Tuning a nanobody against a bacterial CDGSH iron-binding domain

The target is a bacterial iron-binding zinc finger CDGSH type domain-containing protein: MSDDVVVTVQDNGPYRVKGNLKIVTPAGREFAFEGEQVWLCRCGHSENKPFCDGTHKKVGFQSVPEPKP

The starting nanobody, numbered sequentially along the chain, is: QVQLVESGGGLVQAGGSLTLSCVASGRISHIFVMGWFRQAPGKEREFVAAIITIDDFTNYADSVKGRFTISRDDAKNTVYLQMNSLKPEETAVYYCAALSWSAMTTKADSYNYWGQGTQVTVSS

Predicted complex (target, then binder):
């Protein structure tokens, strides 16, 4: 569907999110960003959370998740 | 604090090929996207292609898909634009641009850093 937000879980890396989204704190305050796709931290080590900053490579993050059968 | 230097422009016949290079230097640890825009005489700057350093994801303007290829060499902090099957209407100044977000956009106003430009002239 053209309205879907698609999250791609990169091997050993970030979430790549395509679609129209807002990123907010629990209080509803928005994190600014520009673009139709954004890379979000999955390794937990970014210094610019929630955004990926490449740190997953530095810490050797290893994760290749698969859907459950 | 970030300098972008383009090279590789020149004169080429229609149907020909050209490779542009852009070298980033300075405080580049927070540069996540590098890409190319172009500006033809009397027109606004338009998006051509971009690549993100996170996972080398690429985005292309529809008008260049299948003919242009963007790539990068992380060790050299360099981005390349291989332009094949060039058309006369692709005559323009080509600008390297960089973005300090881990996000992909085609809007020139969103890019933080710009090079001086390199002229590409495609003769018929």
């Amino acid at each position: 569907m053209s309205d879907d937000v698609v999250v791609t879980v990169q091997d050993n890396g970030p979430y790549r999110v395509k679609g129209n989204l807002k990123i907010v704190t629990p209080a509803g305050r928005e994190f600014a960003f520009e673009g139709e796709q954004v890379w979000l931290c999955r390794c937990g080590h970014s210094e610019n959370k929630p955004f990926c900053d490449g740190t997953h490579k530095k810490v050797g993050f290893q994760s290749v998740p698969e859907p459950k059968p | 604090q970030v300098q972008l230097v383009e090279s590789g422009g020149g004169l080429v016949q229609a149907g020909g090929s050209l490779t542009l290079s852009c070298v980033a230097s300075g405080r580049i640890s927070h540069i996540f996207v590098m890409g190319w825009f172009r500006q033809a005489p009397g027109k606004e700057r338009e998006f051509v292609a971009a690549i993100i350093t996170i996972d080398d994801f690429t985005n292309y303007a529809d008008s260049v898909k299948g003919r242009f290829t963007i790539s990068r060499d992380d060790a050299k902090n360099t981005v390349y634009l291989q332009m094949n099957s060039l058309k006369p209407e692709e005559t323009a100044v080509y600008y390297c641009a960089a973005l300090s977000w881990s996000a992909m956009t085609t809007k020139a106003d969103s890019y933080n850093y710009w090079g001086q430009g390199t002229q590409v002239t495609v003769s018929s």

All structures and outcomes here are computed predictions, and none has been confirmed by experiment.

Round 1 makes Thr53Lys in CDR2 and Ser102Gly in CDR3. Thr53 has a backbone hydrogen bond to the target's Lys57, while Ser102 pairs backbones with target Trp39 and hydrogen bonds to the main chain of Trp39 and Cys52. The predicted effect on binding is negative, and the variant has no reliable placement. Glycine removes the hydroxyl, and lysine may be repelled by target Lys57, so either could be responsible.

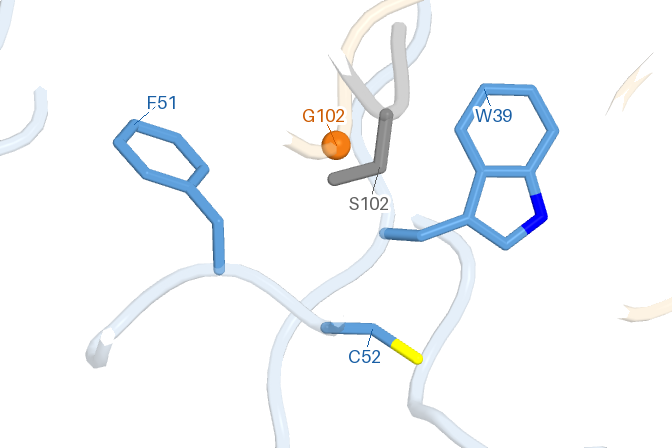
Ser102Gly beside target Trp39, Phe51 and Cys52, with the old side chain in gray, the new in orange and the target's residues in blue. In every panel, a dashed line is a polar contact in that particular model; the text follows the consensus of the predictions, so the two can differ.

Round 2 combines Phe32Asn in CDR1 with Ile54Leu and Phe57Tyr in CDR2. On the target, Phe32 touches Asp53, Phe57 lies against Arg16, Gln37 and Trp39, and Ile54 contacts Pro14, Trp39, Cys52 and Asp53, with a backbone bond to Lys57. The result is a looser predicted binder than the working design, still the starting sequence. Its orientation is uncertain. Losing the ring at 32 is the biggest chemical change, but nothing isolates it.

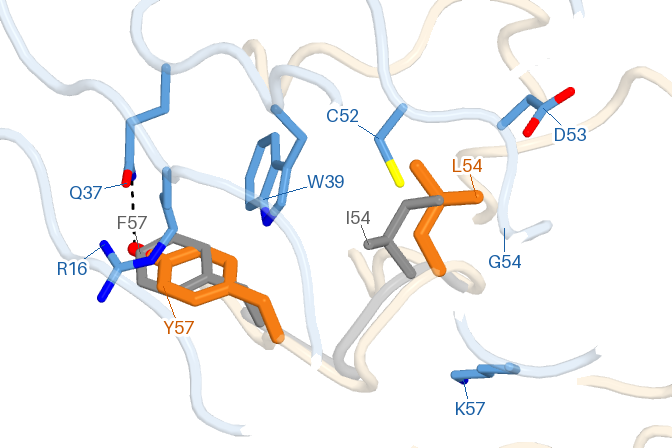
Ile54Leu and Phe57Tyr among target Arg16, Gln37, Trp39 and Lys57.

Round 3 tries Ile54Asn, Asp55Met and Trp101Met. Ile54 sits against target Trp39 and its neighbors, Asp55 hydrogen bonds to target Gln10 and Trp39, and Trp101 covers target Ala32, Phe33 and Phe51. We'd expect binding to be weaker than the working design's. No dependable complex emerges, perhaps because swapping polar and nonpolar character at 54 and 55 mismatches both sites.

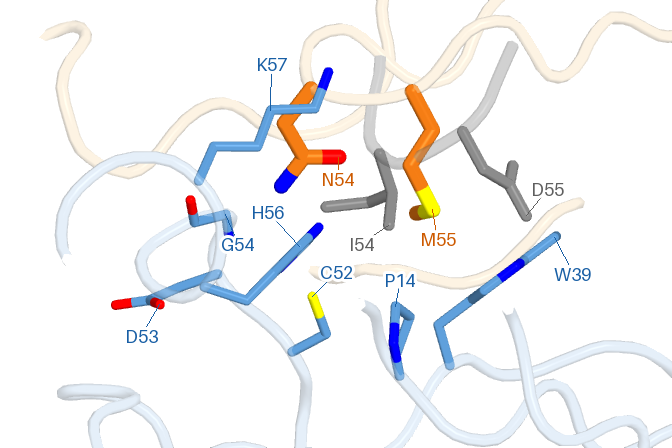
Ile54Asn and Asp55Met near target Pro14, Trp39 and Cys52.

Round 4 makes Trp101Leu alone, replacing the indole that rests on target Ala32, Phe33 and Phe51. The predicted effect is positive, and this becomes the working design. Leucine keeps both phenylalanine contacts. Elsewhere, Asp55 gains a salt bridge with target Arg16, Thr105 touches target Glu34, and Lys107 forms a salt bridge with that glutamate, while Met104 and Ser110 lose hydrogen bonds to target Glu36 and Glu34, respectively. A smaller hydrophobe probably lets CDR3 settle differently while still covering the aromatic patch.

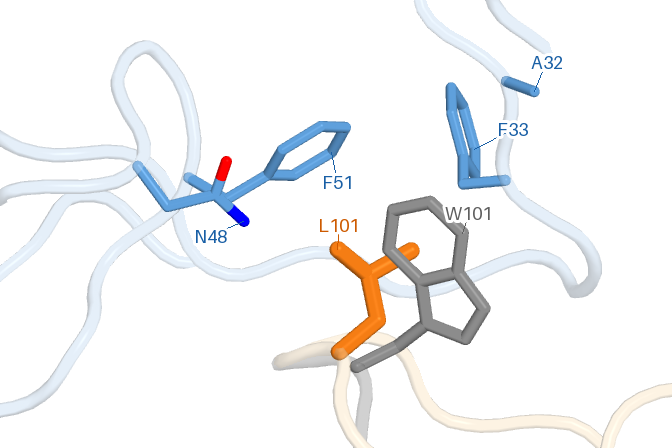
Trp101Leu beside target Ala32, Phe33, Asn48 and Phe51.

Round 5 brings Ile54Leu, Asp55Ser and Phe57Met. All three original residues touch target Trp39, and Asp55 also engages target Gln10 and Arg16. This is predicted to be a much looser binder than the working design, with no trustworthy binding geometry. Removing both the carboxylate and the ring beside target Arg16 may be the problem.

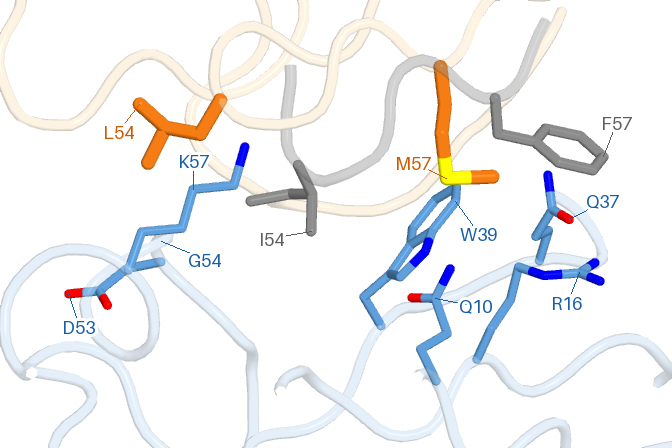
Ile54Leu and Phe57Met around target Gln10, Arg16, Gln37 and Trp39.

Round 6 is Thr105Lys, at a CDR3 residue that leans on target Glu34. We'd expect far weaker binding than the working design's. Lysine near glutamate sounds attractive, yet the complex cannot be placed with confidence, so there are no contacts to explain the drop. The loop may need a compact residue here.

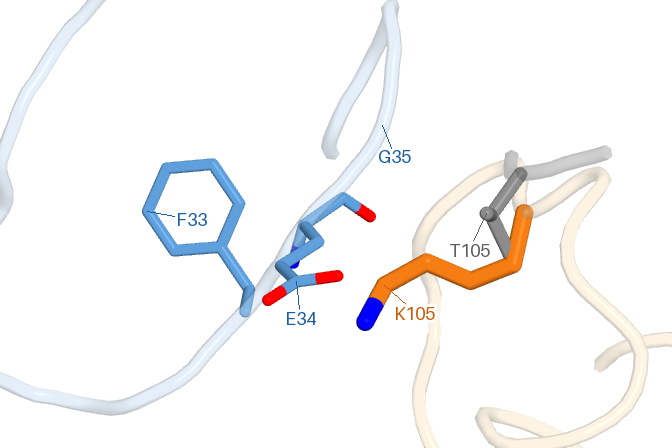
Thr105Lys near target Phe33, Glu34 and Gly35.

Round 7 is Leu101Arg, changing the leucine that contacts target Phe33 and Phe51. The modelled effect is negative, and the binding mode becomes unclear. A long, charged side chain is probably a poor match for this hydrophobic patch.

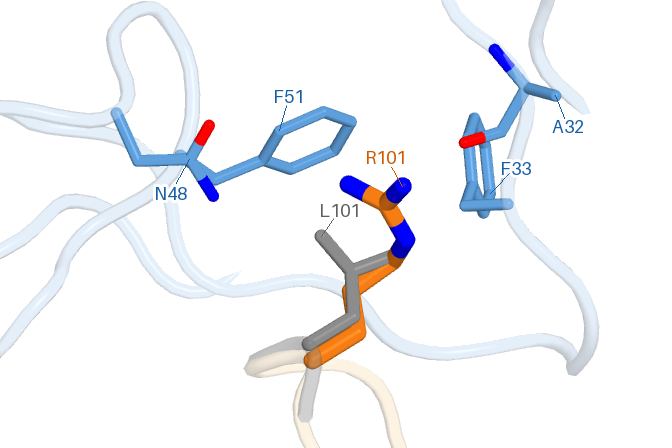
Leu101Arg beside target Ala32, Phe33, Asn48 and Phe51.

Round 8 combines Thr53Val, Leu101Ile and Ser102Asp. Thr53 now only grazes target Lys57, Leu101 meets the two target phenylalanines, and Ser102 bonds to the backbone of target Trp39 and Cys52. The result is a far looser predicted binder than the working design, without a settled orientation. Aspartate is my main suspect, since it cannot donate a hydrogen bond as serine's hydroxyl does, though the other changes could contribute.

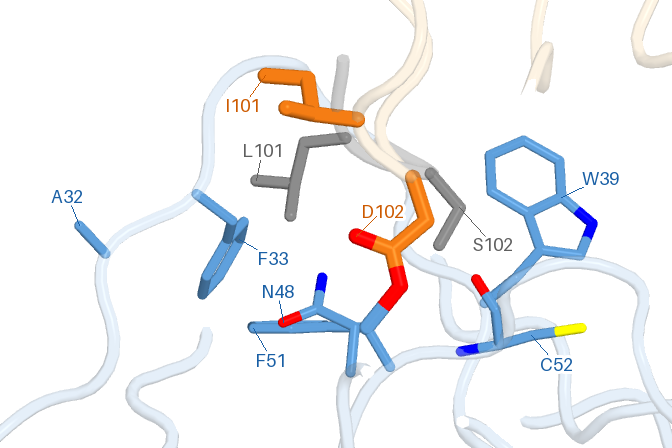
Ser102Asp and Leu101Ile near target Phe33, Trp39, Phe51 and Cys52.

Round 9 tries Phe57His, Ser102Val and Met104His. All three old residues contact target Trp39, and Met104 also pairs backbones with target Gln37. Binding is expected to be much weaker than the working design's, and no convincing complex forms. Plausibly, the histidines make the surface around the target's tryptophan too polar, while valine cannot replace serine's hydroxyl.

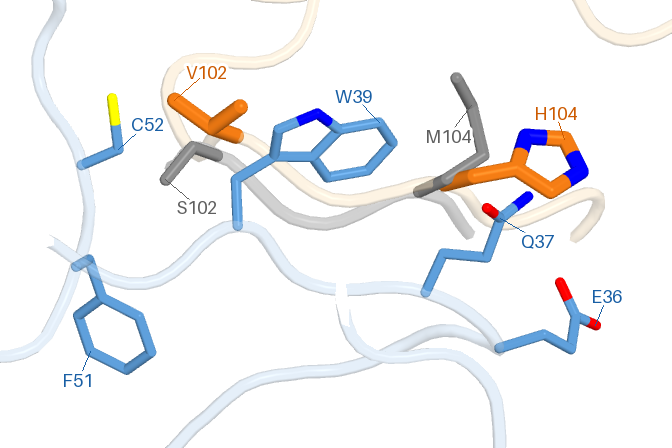
Met104His and Ser102Val beside target Glu36, Gln37, Trp39 and Cys52.

Round 10 makes Ile52Met, Ala103Val and Asp109His. Ile52 touches target Trp39, Ala103 touches target Val38, and Asp109 has no consistent partner. The predicted effect is positive, so all three carry forward.

Met52 stays on target Trp39, Val103 spreads over target Phe33, Gly35 and Val38, and His109 contacts and hydrogen bonds to target Glu34. Met104 regains its backbone bond to target Glu36, Thr105 bonds to the backbone of target Glu34, and Lys107 lies against that residue. Ile54, Asp55 and Leu101 lose their respective contacts with target Pro14, Arg16 and Phe33. Fuller packing at 103 and replacing an acid near the target's glutamate could both help, but their shares are unknown.

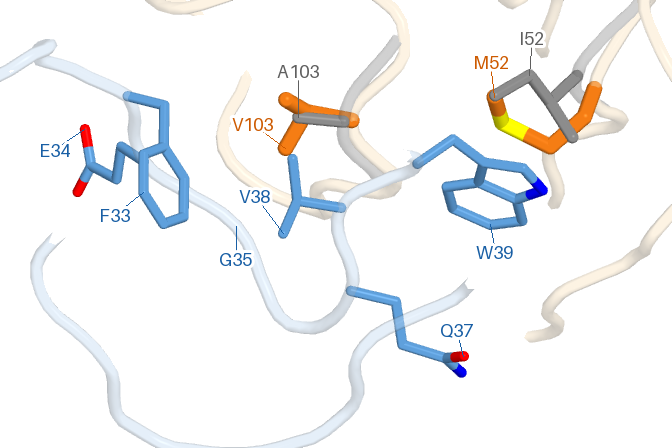
Ala103Val and Ile52Met near target Phe33, Gly35, Val38 and Trp39.

Round 11 is Leu101Ala, trimming a side chain that now touches only target Phe51. This gives a looser predicted binder than the working design. Alanine makes no lasting contact, and the Thr105 hydrogen bond and Lys107 packing at target Glu34 disappear. Thr53 regains its backbone bond to target Lys57, but the framework's Arg72 comes close to that same positive charge. Alanine seems too short to hold the loop against the patch.

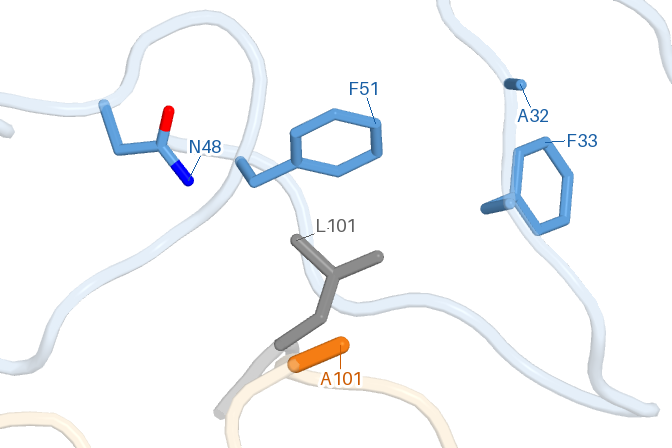
Leu101Ala beside target Ala32, Phe33, Asn48 and Phe51.

Round 12 pairs Val103Ser with Met104Leu. Val103 covers target Phe33, Gly35 and Val38, while Met104 rests on target Trp39 and pairs backbones with Glu36 and Gln37. We'd expect much weaker binding than the working design's. Leu104 keeps methionine's contacts, but Ser103 trades its packing for hydrogen bonds to the backbone of target Glu34 and Gln37. Leu101 recovers target Phe33, while Thr105 and Lys107 lose the same contacts as in round 11. Lost hydrophobic burial at 103 is the likelier cause, though it isn't tested alone.

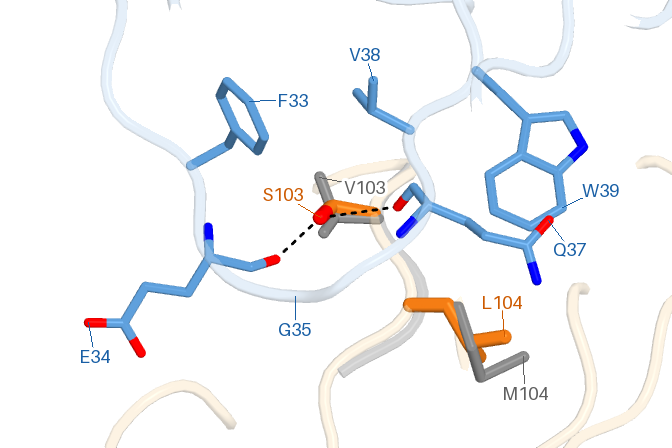
Val103Ser and Met104Leu beside target Phe33, Gly35, Val38 and Trp39.

Round 13 combines Thr53Trp, Asp55Phe and Thr105Arg. Thr53 brushes target Lys57, Asp55 hydrogen bonds to target Gln10 and Trp39, and Thr105 bonds to the backbone of target Glu34. The predicted effect is strongly negative, with no reliable placement. All three add bulk, so crowding is plausible, and arginine at 105 echoes the lysine of round 6.

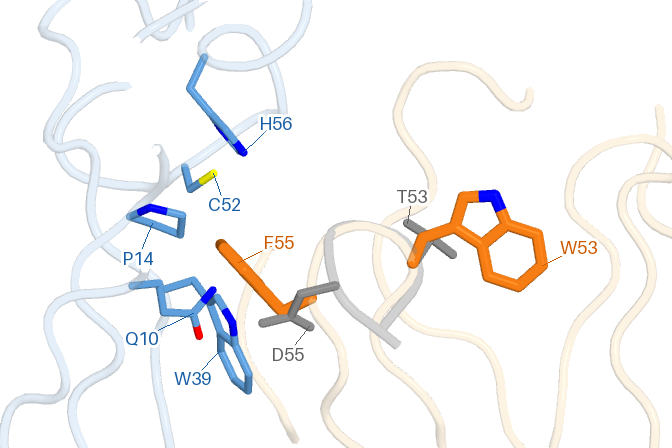
Asp55Phe and Thr53Trp, laid onto the earlier design's pose, near target Gln10, Pro14, Trp39 and His56.

Round 14 tries Phe32His, Leu101Met and Ser102Tyr. The old residues contact target Asp53, Phe51, and Trp39 with Cys52, respectively. This is modelled as a much looser binder than the working design, and its orientation is unresolved. Tyrosine may not fit where serine tucks against the target's backbone, although the other substitutions cannot be excluded.

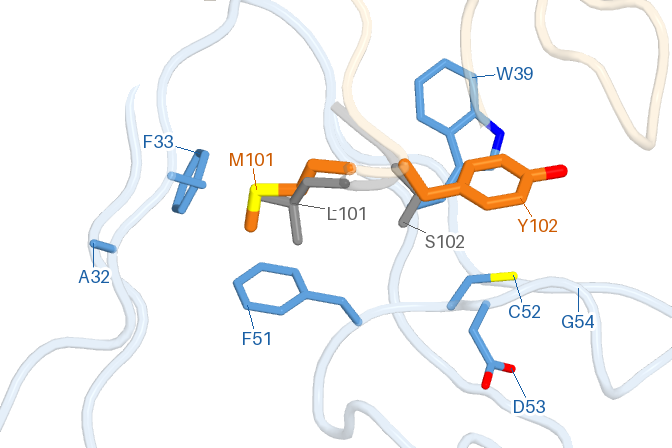
Ser102Tyr and Leu101Met among target Phe33, Trp39, Phe51 and Cys52.

Round 15 pairs Phe32Tyr with Ser110Asp. Phe32 lies against target Asp53, and Ser110 just skims target Glu34. We'd expect far weaker binding than the working design's. Tyr32 keeps its contact, but Asp110 puts a negative charge beside the target's glutamate, and the Thr105 hydrogen bond and Lys107 packing there are lost. Repulsion is the natural explanation, though tyrosine's added hydroxyl could matter too.

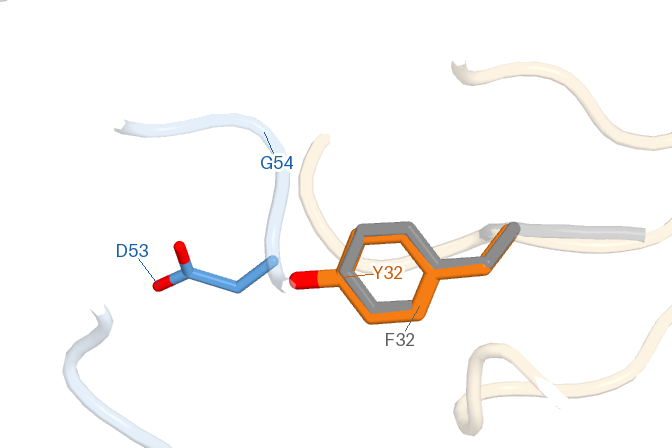
Phe32Tyr beside target Asp53 and Gly54.

Round 16 makes Phe57Tyr, Thr106Tyr and Ser110Val. Phe57 rests on target Arg16, Gln37 and Trp39, while Thr106 and Ser110 make only marginal contact with target Glu36 and Glu34, respectively. The predicted effect is positive, and all three join the working design.

Tyr57 keeps its packing and adds a hydrogen bond to target Gln37. Tyr106 lies against target Glu36 and bonds to it through the backbone, and Val110 contacts target Glu34. Thr105 shifts its hydrogen bond to target Glu36, and Lys107 forms a salt bridge with target Glu34. The gain probably comes from firming up several contacts without adding negative charge. Phe57Tyr also appeared in round 2, which shows how little a group's result says about each member.

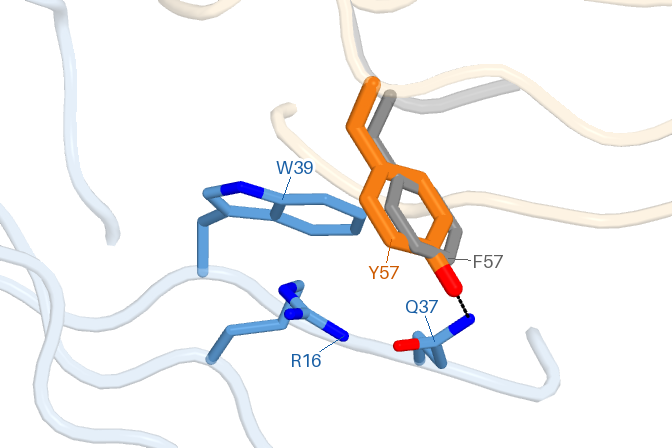
Phe57Tyr against target Arg16, Gln37 and Trp39.

Round 17 pairs Met52Tyr with Ile54Leu. Both old residues touch target Trp39, and Ile54 also contacts target Cys52 and has a backbone bond to target Lys57. The result is a tighter predicted binder than the working design, and both are kept. Tyr52 stays on target Trp39, while Leu54 moves to target Gly54 and retains its backbone bond. Ser102 gains packing against target Cys52 but loses its side-chain bond to the backbone of target Trp39, and Asp55 lets go of that tryptophan. An aromatic partner for the indole may help, but the contacts alone don't clearly explain the gain.

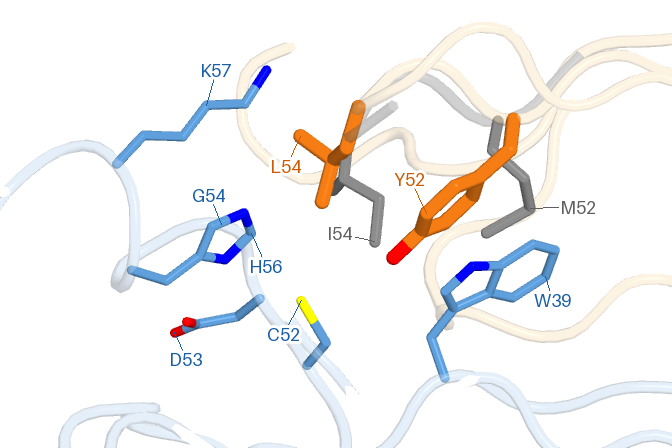
Ile54Leu and Met52Tyr near target Trp39, Cys52, Gly54 and Lys57.

That design is the overall best, with a confidently modelled interface and predicted binding far stronger than the start's: QVQLVESGGGLVQAGGSLTLSCVASGRISHIFVMGWFRQAPGKEREFVAAIYTLDDYTNYADSVKGRFTISRDDAKNTVYLQMNSLKPEETAVYYCAALSLSVMTYKAHVYNYWGQGTQVTVSS

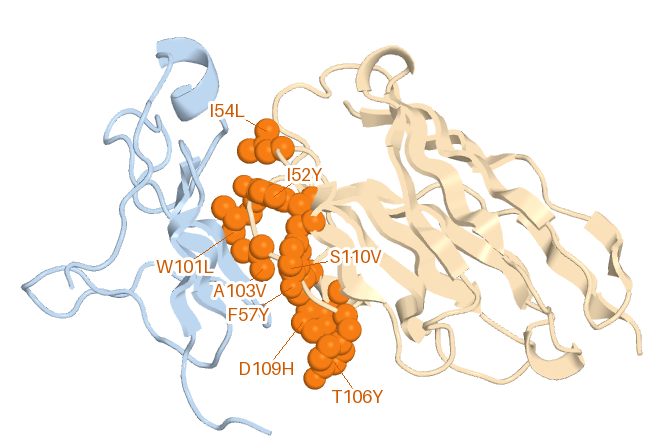
The whole final complex, with the target in pale blue, the binder in pale orange and side chains that differ from the start as orange spheres.

The predictions favor a binder built around the target's Trp39 and the backbone leading up to it. Binder Ser102 and Met104 pair with that backbone, while Tyr52, Tyr57 and Met104 cover the tryptophan. Every variant replacing Ser102, Asp55 (the partner of target Gln10) or Phe32 (on target Asp53) fares worse, though always alongside other changes. Binder position 54 works with isoleucine or leucine, its backbone bonded to target Lys57.

On the patch formed by target Phe33, Val38 and Phe51, the predictions favor moderate hydrophobes: valine at binder position 103, and leucine at 101, where it beats tryptophan, arginine and alanine in single substitutions. Around target Glu34 and Glu36, they favor Thr105, Tyr106, Lys107, His109 and Val110, a mix of hydrogen bonding, packing and positive charge. They suggest avoiding acids at 109 and 110, a polar residue at 103, and long basic side chains at 101 or 105.